The target is a BON domain-containing protein from an Armatimonadota bacterium, possibly a single domain of the full protein. Its site combines a helical face with neighboring loops and strands, and the binder is a 120-residue nanobody.

Target: MGSWEDACLEAAVRQSLERDPNMAGSHIQIEVEAGRVCLRGFVRSTRQRERAFSVARNFGGTEGVEGDLLLTP

Starting nanobody: QVQLQESGGGLVQPGGSLRLSCAASGLTSSFTFLSWYRQAPGKERELVATTARNADFTQYADSVKGRFTISRDNAKNTVSLQMNSLKPEDTAVYYCNLSELRRGEYYHYWGQGTQVTVSS

Residues are numbered sequentially along each chain, without an antibody numbering scheme. All structures and binding effects are computed, not measured.

Initially, the nanobody's framework meets target W4, while CDR1 and CDR2 lie along the helix carrying target C8, L9 and A12. CDR3 reaches target E5, D6 and the loop at G35. Each variant is built on and compared with the template, the best design so far.

## Variant 1: E105A/Y106A

The E105A/Y106A variant is predicted to bind worse and is dropped. In CDR3, E105 only grazes target A34, but Y106 packs against target E5, D6, A34 and G35 and hydrogen-bonds to D6 and G35. No reliable pose emerges, probably because the tyrosine is missing, although neither mutation is tested alone.

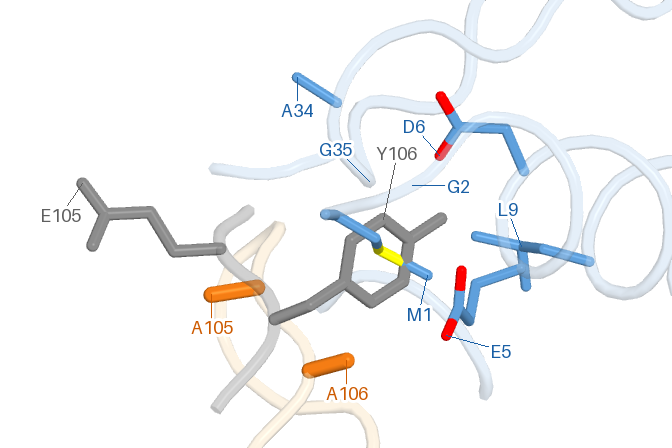
E105A/Y106A near target E5, D6, A34 and G35, with old side chains gray, new ones orange and target residues blue. In every panel, a dashed line is a polar contact in that particular model; the text goes by what most predictions agree on, which may be fewer bonds.

## Variant 2: S99P

With S99P, predicted binding stays put, and the template stands. Proline cannot make this CDR3 serine's hydrogen bond to target E5, so that bond appears dispensable. CDR1 also shifts, with T32 replacing F31 against target F59.

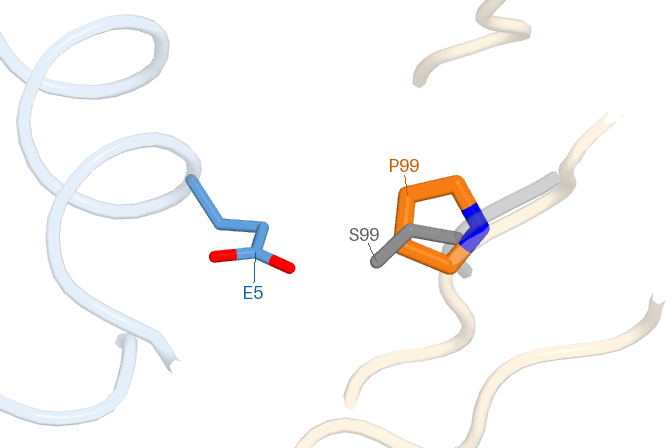
S99P beside target E5.

## Variant 3: G104L/Y106S

G104L/Y106S is expected to bind more weakly than the template and is discarded. Its pose is uncertain. Serine is too short to replace the Y106 ring, and leucine may crowd CDR3 where G104 skims target A34 to R36. Either could be responsible.

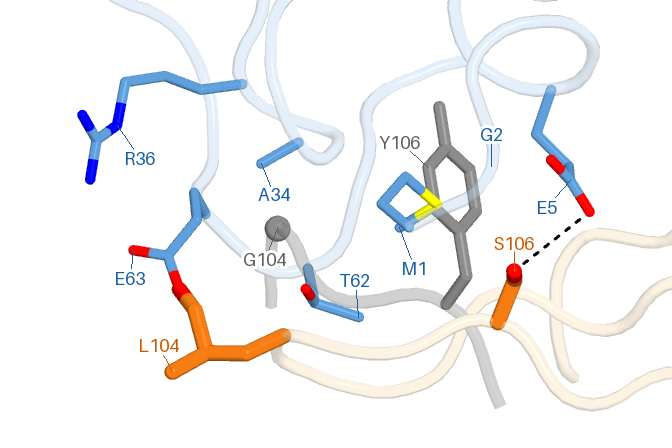
G104L/Y106S near target E5, A34 and R36.

## Variant 4: L101R

Predicted binding after L101R is on par with that of the template, which is retained. The CDR3 leucine packs against target L9, G35 and G60. Arginine keeps the G35 contact and hydrogen-bonds to the backbone of target G35, E63 and G64, apparently compensating for the lost packing.

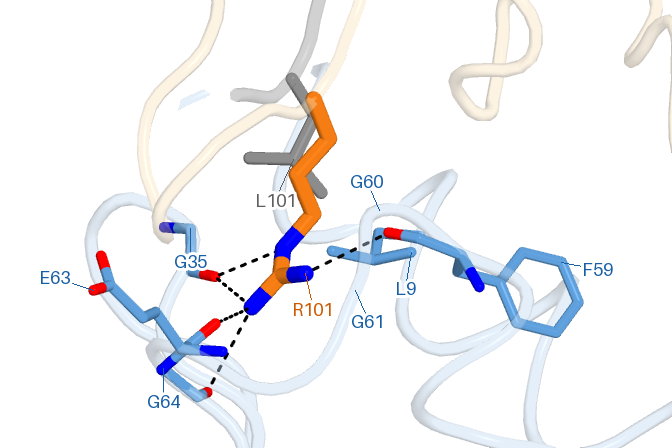
L101R near target G35, E63 and G64.

## Variant 5: F57Y/S99T

The F57Y/S99T variant is predicted to bind better and becomes the template. In CDR2, F57 covers target C8 and A11; tyrosine also covers A12 and Q15, and its backbone hydrogen-bonds to Q15. T99 gives up the bond to target E5. Binder T32 and A52 now engage target F59 as F31 withdraws. Broader helix coverage plausibly helps, but the mutations share the credit.

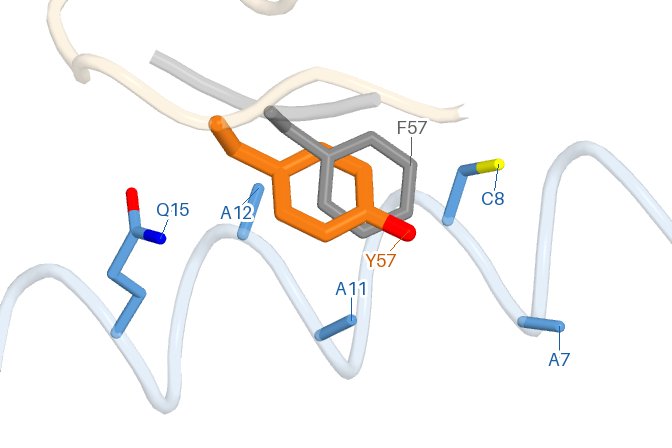
F57Y against target C8, A11, A12 and Q15.

## Variant 6: R53V/N54L

With R53V/N54L, predicted binding goes down, and the pair is rejected. In CDR2, R53 has little contact to lose, but N54 packs on target N58 and hydrogen-bonds to its backbone, whereas leucine merely brushes it. Binder T32 and A52 also leave target F59 as F31 returns, so the cost may lie in this wider rearrangement.

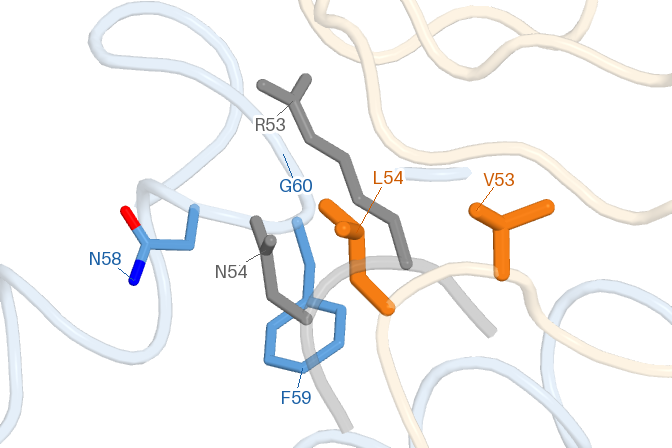
R53V/N54L near target N58 and F59.

## Variant 7: D56S/L101E

D56S/L101E is expected to bind far more weakly than the template and is dropped. No dependable pose is found. D56 in CDR2 lies only loosely against target Q15 and R19 here, but serine removes a charge complementary to R19. Glutamate replaces leucine's packing on target G35 with a negative charge near E63. Both could hurt.

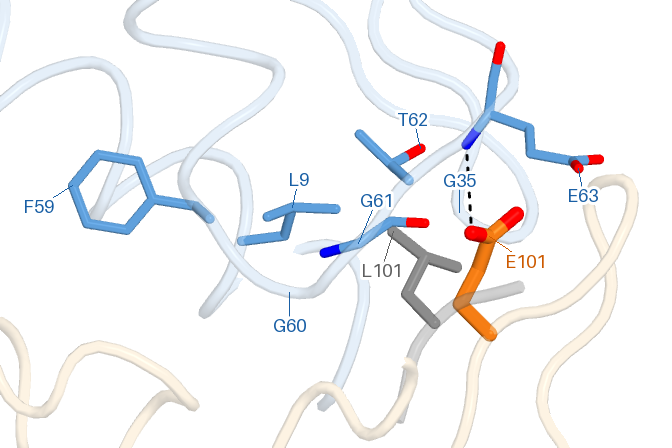
L101E near target G35 and E63.

## Variant 8: F31V/A55S

Predicted binding after F31V/A55S is better than that of the template, and both mutations are carried forward. In CDR1, F31 only grazes target F59, and valine makes no lasting contact. In CDR2, serine packs on F59 as alanine did. Binder Y106 even loses a hydrogen bond to the target E5 backbone, so the contacts do not explain the gain.

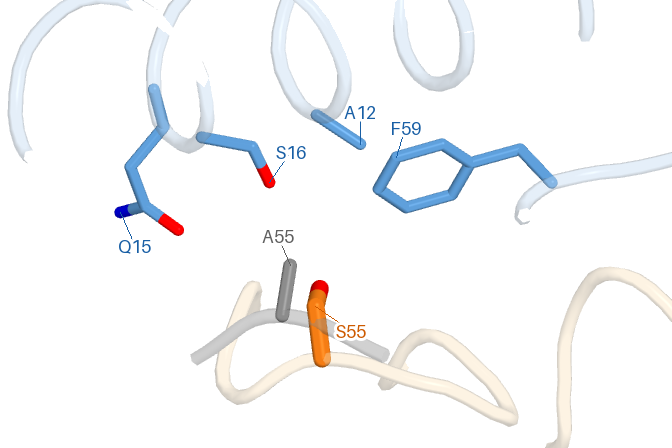
A55S near target A12, S16 and F59.

## Variant 9: F33W/Y57M

The F33W/Y57M variant is predicted to bind far worse and is discarded. Tryptophan preserves the CDR1 packing on target C8 and L9, but methionine retains only target C8 and A11, releasing A12 and Q15. Binder T32 and N54 also lose hydrogen bonds to the target backbone. Reduced coverage or the bulkier W33 may unsettle the interface.

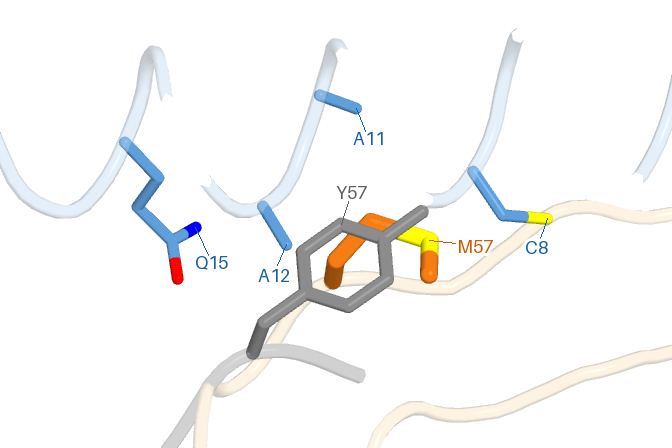
Y57M against target C8, A11, A12 and Q15.

## Variant 10: R103S

With R103S, predicted binding holds steady, and the template is unchanged. Both side chains at this CDR3 position make only glancing contact with target E63, suggesting that the opposite charges contribute little.

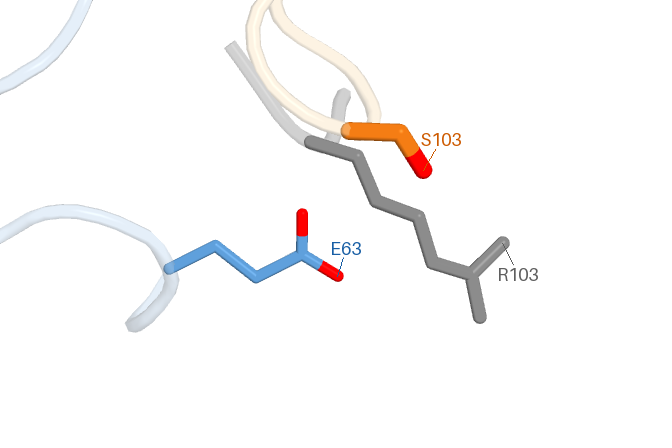
R103S beside target E63.

## Variant 11: Y57I

Y57I is expected to bind more weakly than the template and is rejected. Isoleucine reaches target A11, A12 and Q15, but loses C8 and the backbone hydrogen bond to Q15. A short, branched side chain seems unable to span this face as a flat ring does.

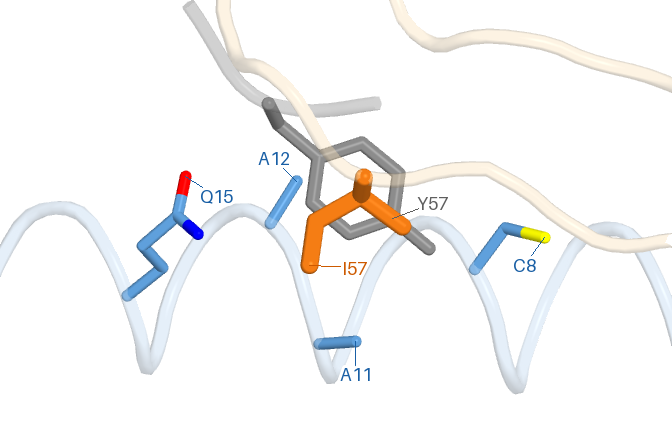
Y57I against target C8, A11, A12 and Q15.

## Variant 12: L101Q

Predicted binding after L101Q is worse than that of the template, so leucine stays. Glutamine still packs on target G35 and hydrogen-bonds to its backbone, but loses target G60. Unlike arginine, it forms no bonds to target E63 or G64, which may leave the lost packing uncompensated.

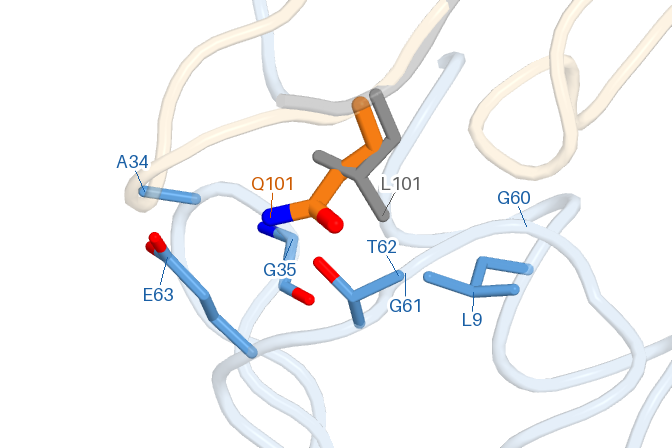
L101Q near target G35 and G60.

## Variant 13: F33V/Y57F

The F33V/Y57F variant is predicted to bind far worse and is dropped. It cannot be placed reliably on the target. The starting design accommodates F57, so suspicion falls on valine, which removes the ring lying on target C8 and L9, though F33V is not isolated.

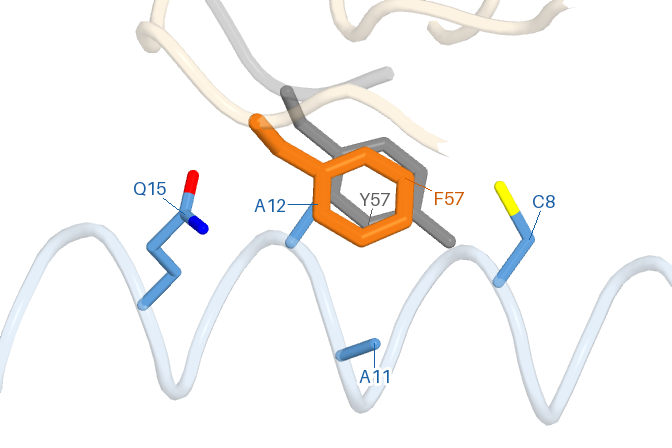
Y57F near target C8, A11, A12 and Q15.

## Variant 14: Y57W/G104S

With Y57W/G104S, predicted binding stays level, and the template stands. Tryptophan reproduces tyrosine's packing from target C8 to Q15 and its backbone hydrogen bond, suggesting that a broad ring matters more than the hydroxyl. S104 only skims the target around A34.

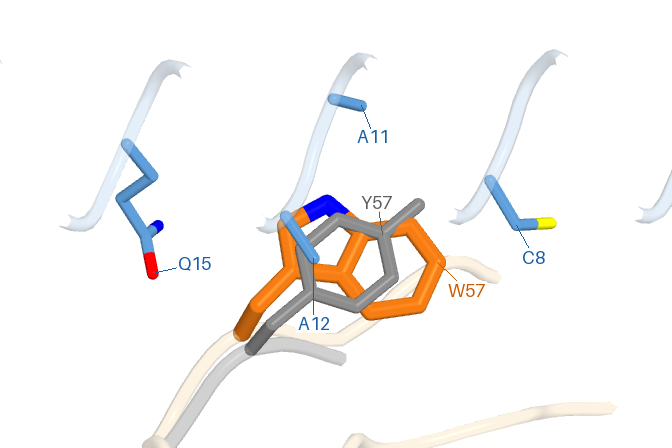
Y57W against target C8, A11, A12 and Q15.

## Variant 15: N54V

N54V is expected to bind more strongly than the template and replaces it. Asparagine's hydrogen bonds to target N58 disappear, but valine packs on both N58 and the neighboring F59. A compact nonpolar group against this ring apparently outweighs polar bonds, which must compete with water.

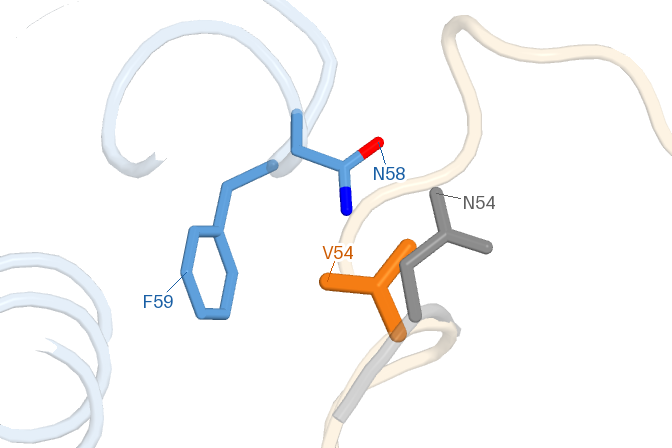
N54V against target N58 and F59.

## Variant 16: A52W/V54L

Predicted binding after A52W/V54L is far worse than that of the template, and the pair is discarded. Both original CDR2 side chains already touch target F59. Enlarging them leaves no convincing pose, probably through crowding, though their separate effects are unknown.

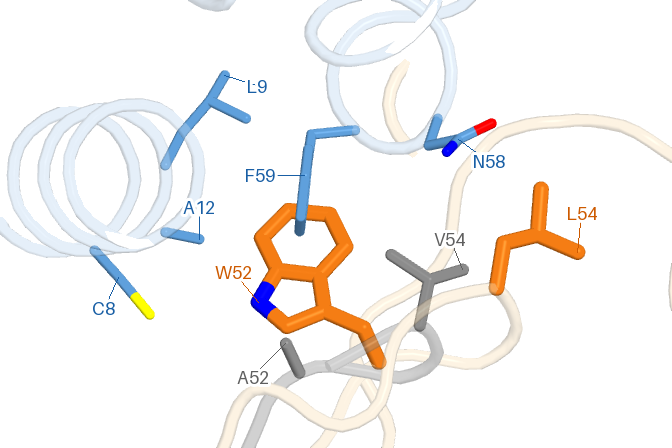
A52W/V54L near target N58 and F59.

## Variant 17: V31F

The V31F variant is predicted to bind worse, so valine stays. This reversion suggests that F31V contributed to the gain in variant 8. Valine only brushes target F59 and phenylalanine makes no persistent contact, so the effect may be indirect, perhaps through CDR1 shape.

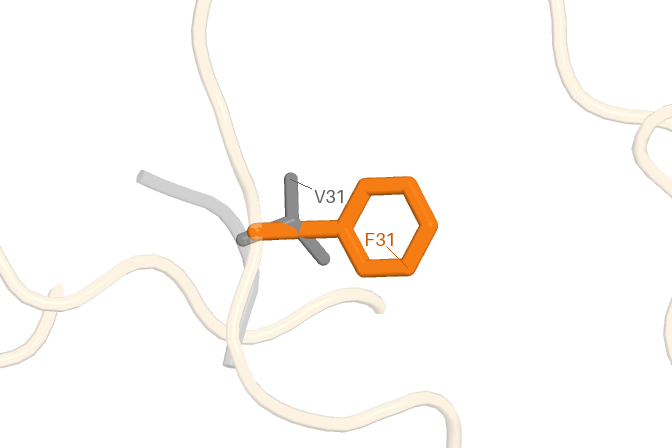
V31F, with no target residue close enough to draw.

## Variant 18: R103S

With R103S on the current template, predicted binding again stays put, and arginine is retained. Contact with target E63 remains marginal. Binder L101 gains packing on target G60 and a backbone hydrogen bond to G61, without evident benefit.

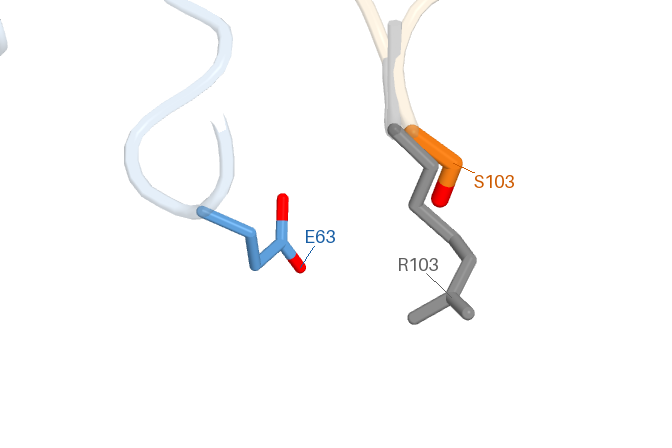
R103S beside target E63.

## Variant 19: S29N

S29N is expected to bind about as strongly as the template and is not adopted. This CDR1 position sits at the interface's edge, where either small polar residue scarcely reaches target G60.

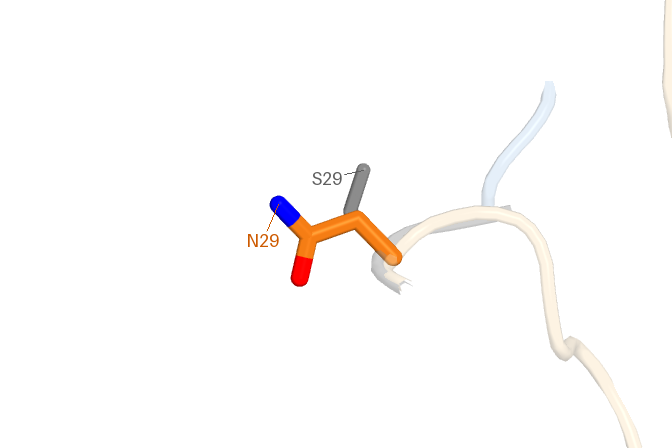
S29N, with no target residue close enough to draw.

## What the target wants

The best design is variant 15, carrying F31V/N54V/A55S/F57Y/S99T. It has a confidently modelled interface and is predicted to bind far better than the starting nanobody.

Final nanobody: QVQLQESGGGLVQPGGSLRLSCAASGLTSSVTFLSWYRQAPGKERELVATTARVSDYTQYADSVKGRFTISRDNAKNTVSLQMNSLKPEDTAVYYCNLTELRRGEYYHYWGQGTQVTVSS

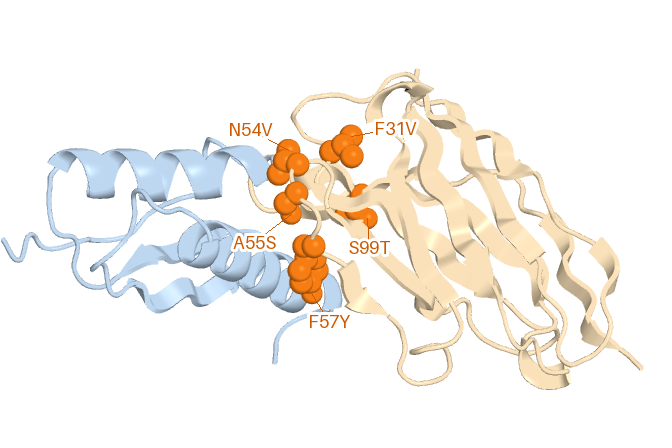
The final complex, with the target pale blue, the binder pale orange and mutated side chains as orange spheres.

The predictions favor aromatic cover for the target's first helix: binder F33 over W4, C8 and L9, and tyrosine, or perhaps tryptophan, at binder position 57 over C8, A11, A12 and Q15. Framework Y37, L47 and T50 surround target W4, though they are never varied.

Around target F59, the predictions favor compact side chains: binder T32, A52, V54 and S55, with valine rather than phenylalanine at 31. Polar contacts flank this core, with binder D56 pairing with target R19, Y106 bonding to target D6, and H108 to target E5. Binder position 101 suits leucine against target G35, with arginine tolerated in the starting design, while 29 and 103 accept the substitutions tried.

The clearest changes to avoid are isoleucine at binder position 57, glutamine at 101 and phenylalanine at 31. Paired mutations also argue, less directly, against replacing F33 or Y106, adding bulk at 52 and 54, or combining the loss of D56 with an acidic residue at 101.